Researcher: The target is Cupin, from Actinomycetes: MFDDSGKADMSALIHLPHRTVTGDLEAAGRRAGADSGDPRLKTLAADSGTDAQVGVWECEPGGWPVVDRPDTETCYIVSGRAKITDDQTGRVVEVGAGDFVVLPPGWTGRWDVVETLRKVYTIF

The starting minibinder is: QKMTAAEILAFMRKKYGEYMTAPFVEDLERFAAGDEEAREELIFKFRKAYNLGDWTYKDYENAQDLLA

The two are predicted to dock like this:
């Protein structure tokens, strides 16, 4: 899969099997803007052949604000635990393995990872 | 005040190091030379960097101003 600088008319199916989703990921620096902890990131980004960002993402404990997300994120929590604070409602949601989360465009709030969290994401 | 491509690269290298900056170098040079396809590629890469936690919102906002 490649990022096509012109229009890509066709894309192959992408399959990340369970052993890949739960397996080793590549180190990807630290989560920028963390105001608690200094969490490291690990990722496996898949080339979707589209503008959608797809992959597996892992983050150590720590917390950071999110301001005005430009895109929709959907994600499935593979492992770990976090609190997500929705600034518009003040609601705090605890998420863990098996949970599905949607963050719409414009969303502002924060994540606070309590146990190293891994998620499968699609961002579009 | 707009920053030149060279100034933005210097800023990014100082703040993020060479590894995190490397994916943008070619596209910024192409954009500075007038290649409009590079502009679209930069927009996508800047959003990706913010979406995945490589950049703060302020970093993303500054990068968006480059392309204005």
């Amino acid at each position: 899969m490649f990022d096509d600088s012109g229009k890509a008319d066709m894309s192959a199916l992408i399959h990340l099997p369970h052993r890949t989703v739960t397996g080793d990921l590549e180190a990807a620096g630290r989560r920028a803007g963390a105001d608690s902890g200094d969490p490291r990131l690990k990722t496996l980004a898949a080339d979707s052949g589209t503008d959608a960002q797809v992959g597996v993402w892992e983050c150590e404990p720590g917390g950071w604000p999110v301001v005005d997300r430009p895109d929709t994120e959907t994600c499935y929590i593979v492992s770990g635990r976090a609190k997500i604070t929705d600034d518009q409602t003040g609601r705090v949601v605890e998420v863990g393995a098996g949970d599905f989360v949607v963050l719409p465009p414009g969303w502002t709030g924060r994540w606070d990872v309590v146990e190293t969290l891994r998620k499968v994401y699609t961002i579009f | 005040q707009k920053m030149t491509a060279a100034e933005i690269l210097a800023f990014m290298r100082k703040k993020y190091g060479e590894y995190m900056t490397a994916p943008f170098v070619e596209d910024l040079e192409r954009f500075a030379a007038g290649d409009e396809e590079a502009r679209e590629e930069l927009i996508f890469k800047f959003r990706k960097a913010y979406n995945l936690g490589d950049w703060t919102y302020k970093d993303y906002e500054n990068a968006q101003d480059l392309l204005a």

Modeller: All structures and binding effects here are predicted by computation rather than measured in a laboratory.

Researcher: Is there any binding benefit from changing the binder's Tyr57 to Thr?

Modeller: None, it's a large predicted liability. Tyr57, in helix 4, rests against the target's Val67. With threonine, the binder has no reliable placement, perhaps because the short side chain cannot replace the ring's packing.

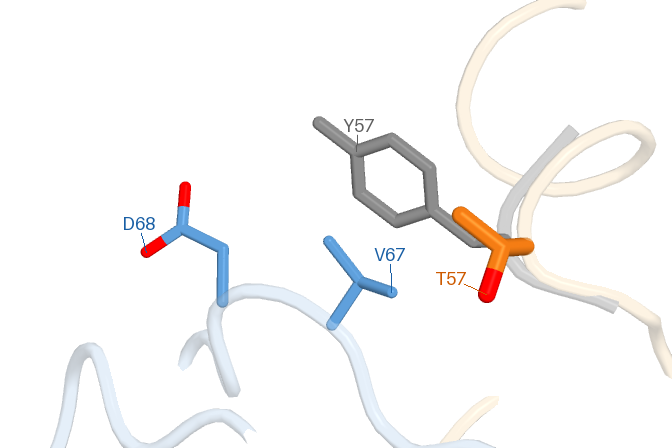
Tyr57 to Thr near target Val67 and Asp68, with the old side chain gray, the new one orange and target residues blue. Each close-up shows one of several predicted models, with close polar atoms joined by dashes; a bond that most other predictions lack is treated as absent in the text.

Researcher: I'm tempted to drop Glu18 to Asp with Tyr57 to Lys. Would I miss a better binder?

Modeller: No, predicted binding declines. Glu18, in helix 2, has no stable target contact, so losing the ring against target Val67 is the likelier cause. The candidate's binding position is uncertain, and the pair alone cannot settle the blame.

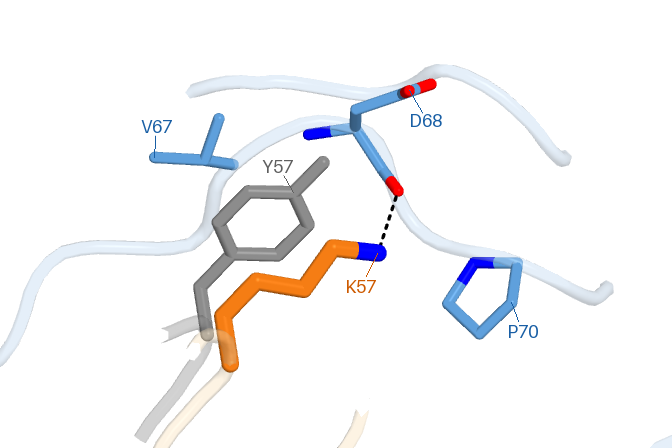
Tyr57 to Lys near target Val67, Asp68 and Pro70.

Researcher: Does binding get worse or better with Arg47 to Tyr plus Gly53 to Trp?

Modeller: Far worse, the prediction says. Arg47, in helix 3, forms a salt bridge with target Asp71, while Gly53, in the following loop, makes a backbone-to-backbone hydrogen bond with target Ala32. No dependable complex emerges. Tyrosine removes the charge and tryptophan may strain the loop, so either could contribute.

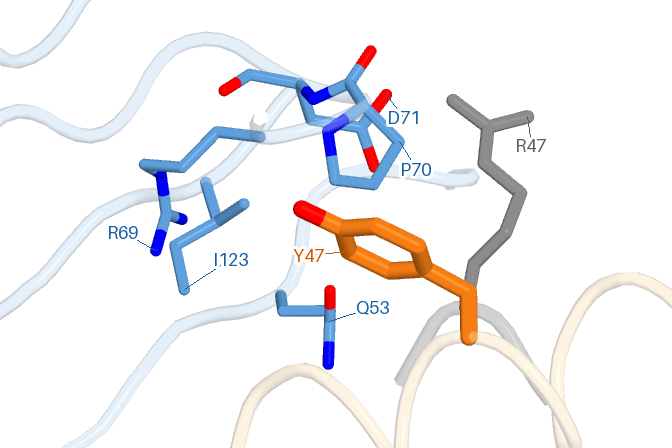
Arg47 to Tyr, overlaid on the reference pose, near target Arg69, Pro70 and Asp71.

Researcher: Is the Arg47 to Ser candidate a better binder than the reference, our best design so far?

Modeller: No, it's predicted to be much poorer than the reference, still the starting design. Its placement is unresolved, but short, neutral serine cannot form the salt bridge to target Asp71, suggesting that this pairing matters.

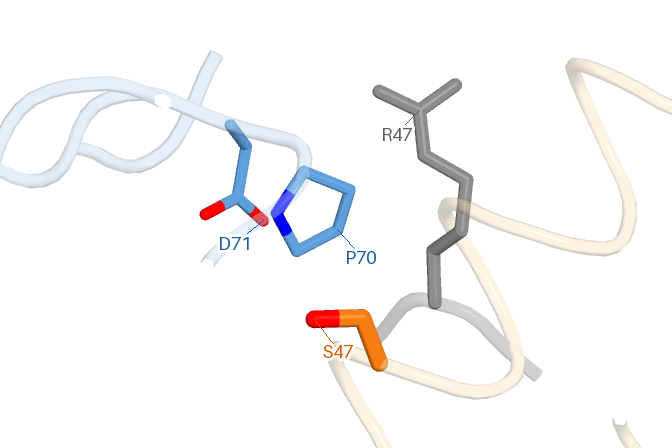
Arg47 to Ser near target Pro70 and Asp71.

Researcher: Should Tyr57 to Lys alone be considered a downgrade?

Modeller: Yes, a predicted downgrade, with no trustworthy bound arrangement. Flexible, charged lysine probably covers target Val67 less well than tyrosine does. The decline needs no edit at binder position 18.

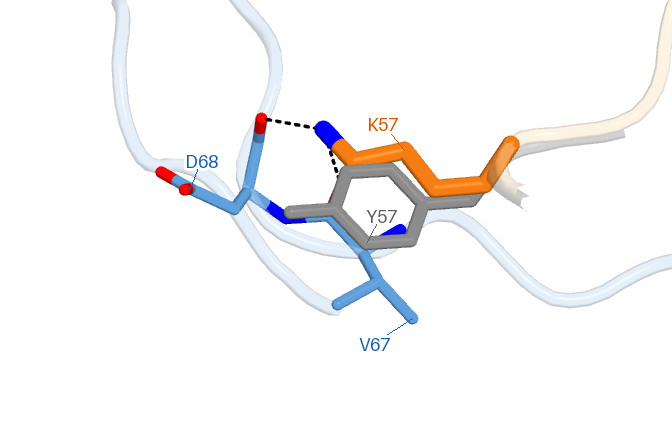
Tyr57 to Lys near target Val67 and Asp68.

Researcher: What is the impact of Tyr57 to Lys with Ala68 to Gln?

Modeller: Computed binding strength decreases, and the new contacts are uncertain. The binder's terminal Ala68 has no consistent target partner, and glutamine there fails to rescue the lysine edit.

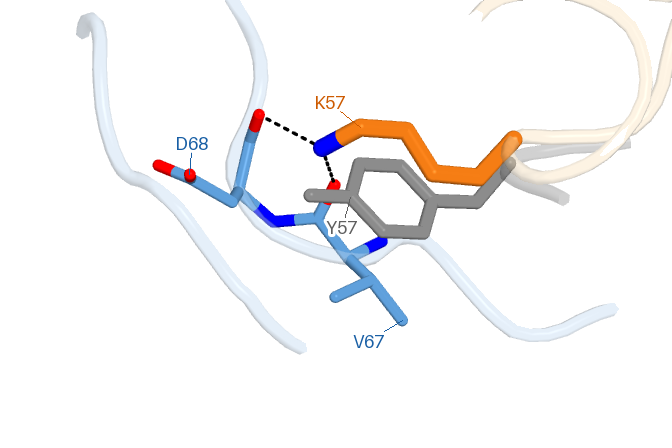
Tyr57 to Lys beside target Val67 and Asp68.

Researcher: Any benefit from Leu52 to Tyr with Gly53 to Arg?

Modeller: None, the pair is a major predicted liability. Leu52, ending helix 3, lies against target Tyr121, and its backbone hydrogen-bonds to target Trp57. Larger side chains may disrupt both that fit and the neighboring bond to target Ala32, but the binder cannot be placed reliably, and neither edit is isolated.

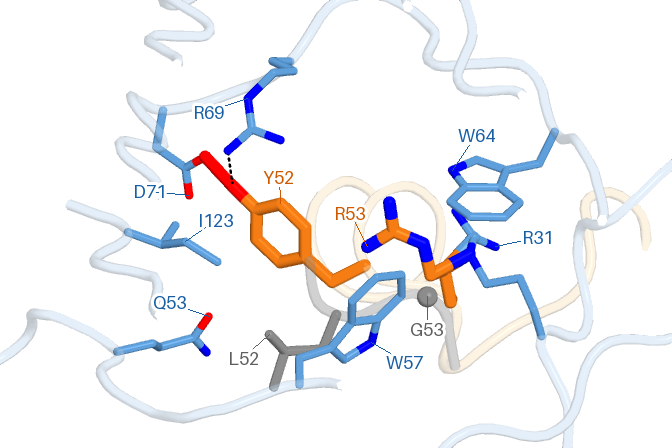
Leu52 to Tyr and Gly53 to Arg near target Arg31, Gln53, Trp57 and Asp71.

Researcher: If I drop Tyr19 to Lys with Asp54 to Phe, do I miss a better binder?

Modeller: Yes, keep it; predicted binding improves, and both edits enter the reference. In helix 2, Tyr19 only grazes target Ala27, and lysine finds no lasting contact. In the loop, Asp54 skims target Ala28, Ala32 and Leu41, whereas phenylalanine settles against Ala28 and Leu41. A ring plausibly suits that nonpolar patch better than a charge, though the edits' contributions aren't separated.

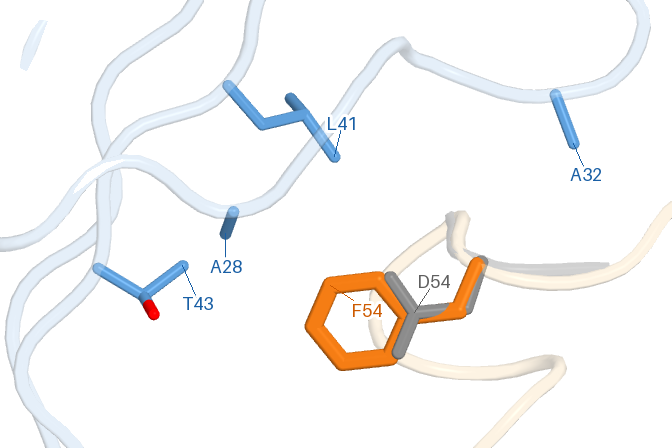
Asp54 to Phe near target Ala28, Ala32, Leu41 and Thr43.

Researcher: Does Trp55 to Phe make binding worse or better?

Modeller: Far better, as modelled, so this becomes the reference. The loop's tryptophan brushes target Arg31 and Ala32, and phenylalanine brushes only Ala32. Binder Tyr60 also loses its packing against target Pro70. These contacts don't explain the gain.

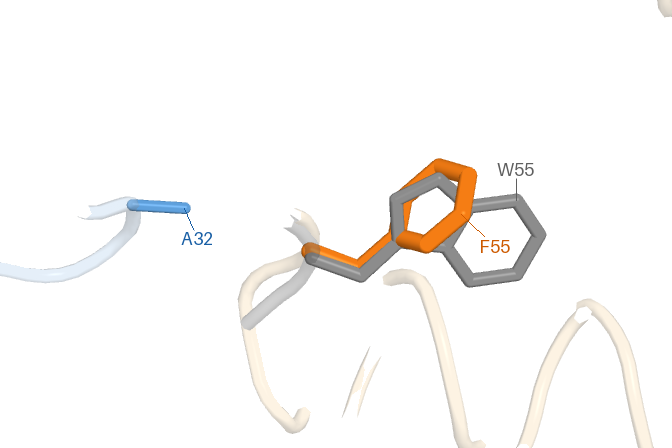
Trp55 to Phe near target Ala32.

Researcher: Does Phe54 to Ile give a better binder than the reference?

Modeller: No, a poorer one is predicted. Packing against target Ala28 and Leu41 fades to glancing contact, although binder Met20 now meets target Ala28 and binder Leu52 packs against target Trp57. Being nonpolar seems insufficient here; the ring's reach probably matters.

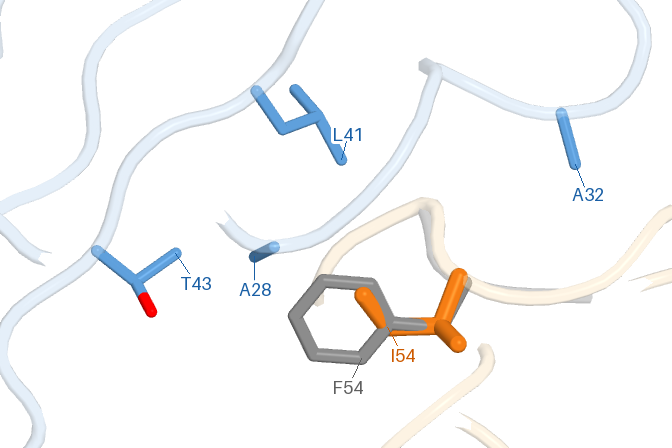
Phe54 to Ile near target Ala28, Ala32, Leu41 and Thr43.

Researcher: Is Lys48 to Leu a downgrade?

Modeller: Yes, a computed downgrade. Both residues lean on target Gln53 from helix 3, but the backbone hydrogen bond to it disappears with leucine, while binder Asn51 gains a bond to target Arg69. Leucine has the same backbone atoms, so a small shift in seating may be responsible.

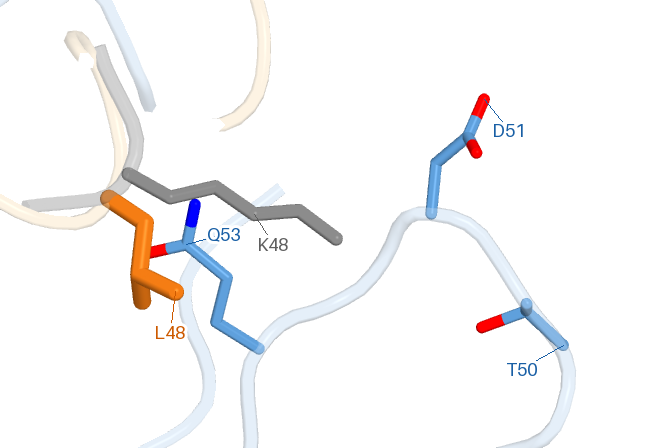
Lys48 to Leu near target Thr50, Asp51 and Gln53.

Researcher: How does Arg47 to Lys affect binding strength?

Modeller: Predicted strength is essentially unaffected, and the reference keeps arginine. Lysine preserves the packing against target Pro70 and Asp71 and the salt bridge to Asp71. Set beside serine, this suggests that a long, positive side chain is what counts.

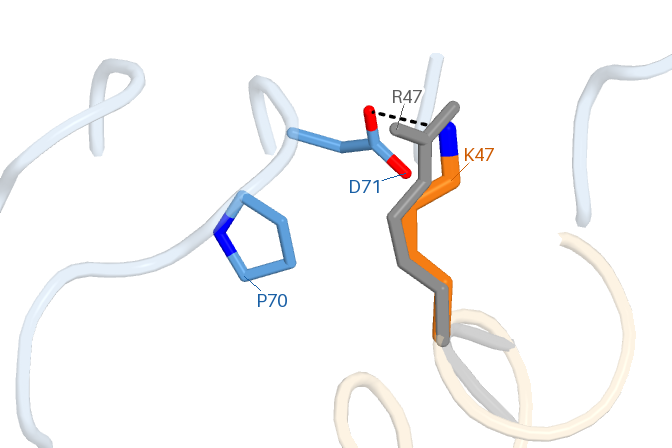
Arg47 to Lys near target Pro70 and Asp71.

Researcher: Any binding benefit from Phe44 to Tyr?

Modeller: No benefit or harm is predicted, so Phe44 stays. Either ring in helix 3 sits against target Asp51, apparently leaving room for the hydroxyl. Binder Lys19 gains a salt bridge to target Glu26, and binder Lys48 a hydrogen bond to the backbone of target Asp51, without a net advantage.

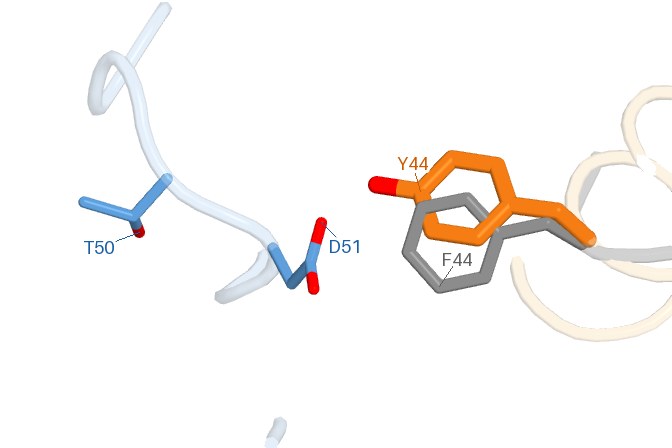
Phe44 to Tyr near target Thr50 and Asp51.

Researcher: Would dropping Phe55 to Leu mean missing a better binder?

Modeller: Yes, it's expected to bind better and becomes the reference. Phenylalanine grazes target Ala32, and leucine only grazes Arg31 and Ala32. The loop may accommodate leucine more easily than a ring, but the contacts offer little explanation.

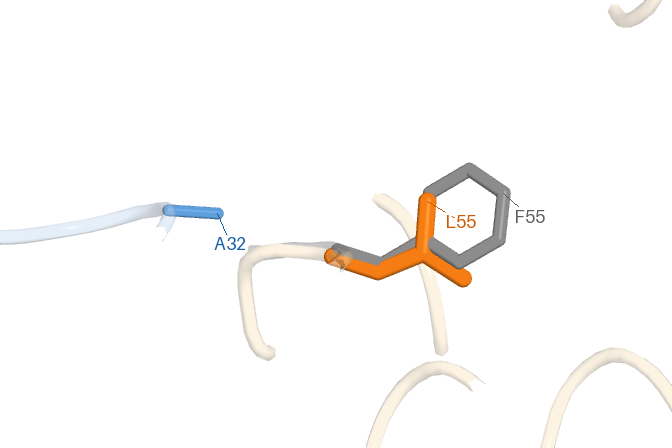
Phe55 to Leu near target Ala32.

Researcher: Is binding worse or better with Tyr50 to Ser plus Tyr57 to Arg?

Modeller: Much worse, by prediction. Tyr50, in helix 3, hydrogen-bonds to the backbone of target Val67 and rests on Pro70; serine holds neither contact. Arg57 trades packing against target Val67 for hydrogen bonds to the Val67 and Asp68 backbones and a salt bridge with Asp68. Binder Phe54 also reaches target Thr43. These additions apparently cannot replace what the tyrosines supply.

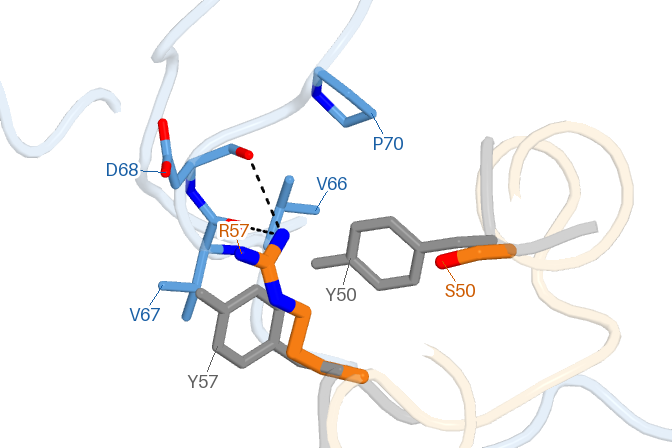
Tyr57 to Arg and Tyr50 to Ser near target Val66, Val67, Asp68 and Pro70.

Researcher: Does Tyr50 to Ile with Tyr60 to Phe beat the reference?

Modeller: No, it's modelled as a far poorer binder. Ile50 loses the hydrogen bond and packing, merely brushing target Arg31. In helix 4, Phe60 loses tyrosine's faint contact with target Pro70. Binder Phe54 gains packing against target Thr43, while binder Arg47 loses its packing against target Asp71. Position 50 is the likelier cause, though it isn't changed alone.

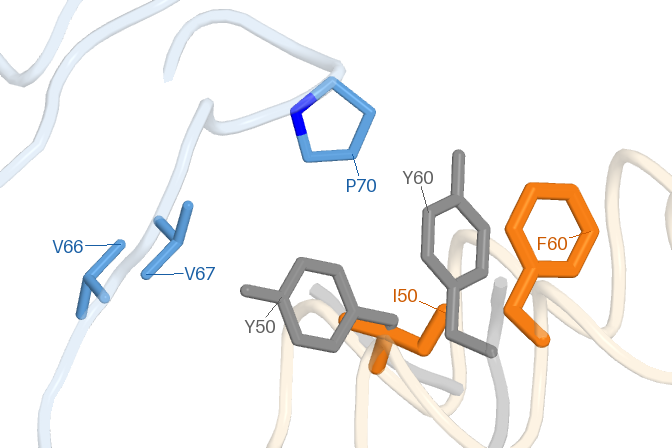
Tyr50 to Ile and Tyr60 to Phe near target Val66, Val67 and Pro70.

Researcher: Should I count Asn51 to Tyr with Leu55 to Pro as a downgrade?

Modeller: Yes, a large predicted downgrade. Asn51, in helix 3, hydrogen-bonds to target Gln53 and Asp71 and nestles against Ile123, while binder Leu55 makes only light contact. The candidate has no convincing placement. Tyrosine could crowd the polar site, or proline could distort the loop.

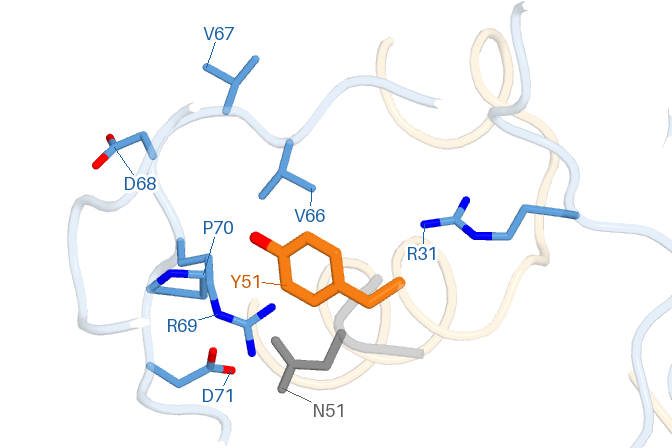
Asn51 to Tyr near target Arg31, Val67, Arg69 and Asp71.

Researcher: What does Leu52 to Gln do to binding strength?

Modeller: Predicted strength decreases. Glutamine keeps the backbone bond to target Trp57 and the packing against Tyr121, even adding a hydrogen bond to Tyr121. That bond may not repay the cost of taking a polar amide out of water.

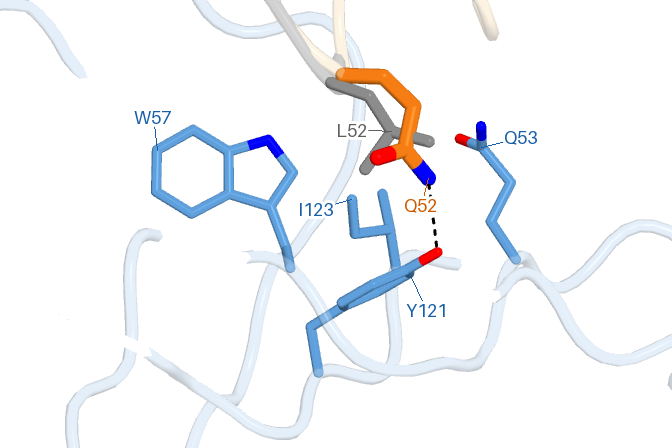
Leu52 to Gln near target Gln53, Trp57, Tyr121 and Ile123.

Researcher: Which design is best overall?

Modeller: The reference carrying Tyr19 to Lys, Asp54 to Phe and Trp55 to Leu. Its interface is confidently modelled, and its predicted binding is far better than the starting design's. Its sequence is: QKMTAAEILAFMRKKYGEKMTAPFVEDLERFAAGDEEAREELIFKFRKAYNLGFLTYKDYENAQDLLA

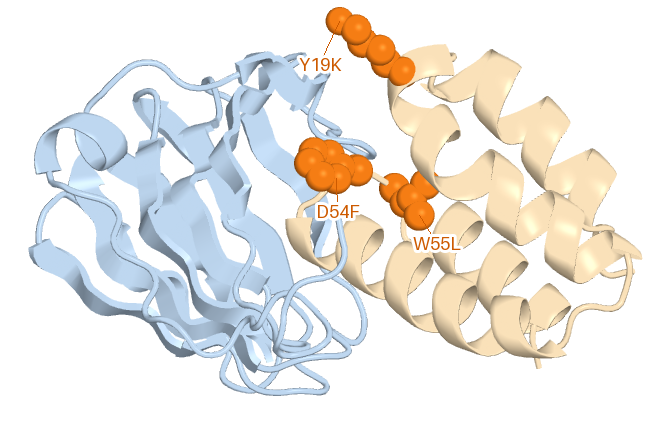
The final complex, with the target pale blue, the binder pale orange and side chains that differ from the start as orange spheres.

Researcher: What does this target want from a binder?

Modeller: The predictions favor an interface carried by helix 3, the following loop and Tyr57. On the binder, that means arginine or lysine at 47 for target Asp71, lysine over leucine at 48, and nonpolar leucine at 52 against target Tyr121. Phenylalanine at 54 suits target Ala28 and Leu41, and tyrosine at 57 suits target Val67. Leucine is preferred to either aromatic at 55, while 44 accepts phenylalanine or tyrosine.

They also favor keeping the hydrogen bonds of binder Tyr50, Asn51 and Gly53, though that evidence comes from paired edits. Avoid removing the charge at 47, replacing the rings at 54 and 57, or trading nonpolar side chains for polar ones just to add a hydrogen bond.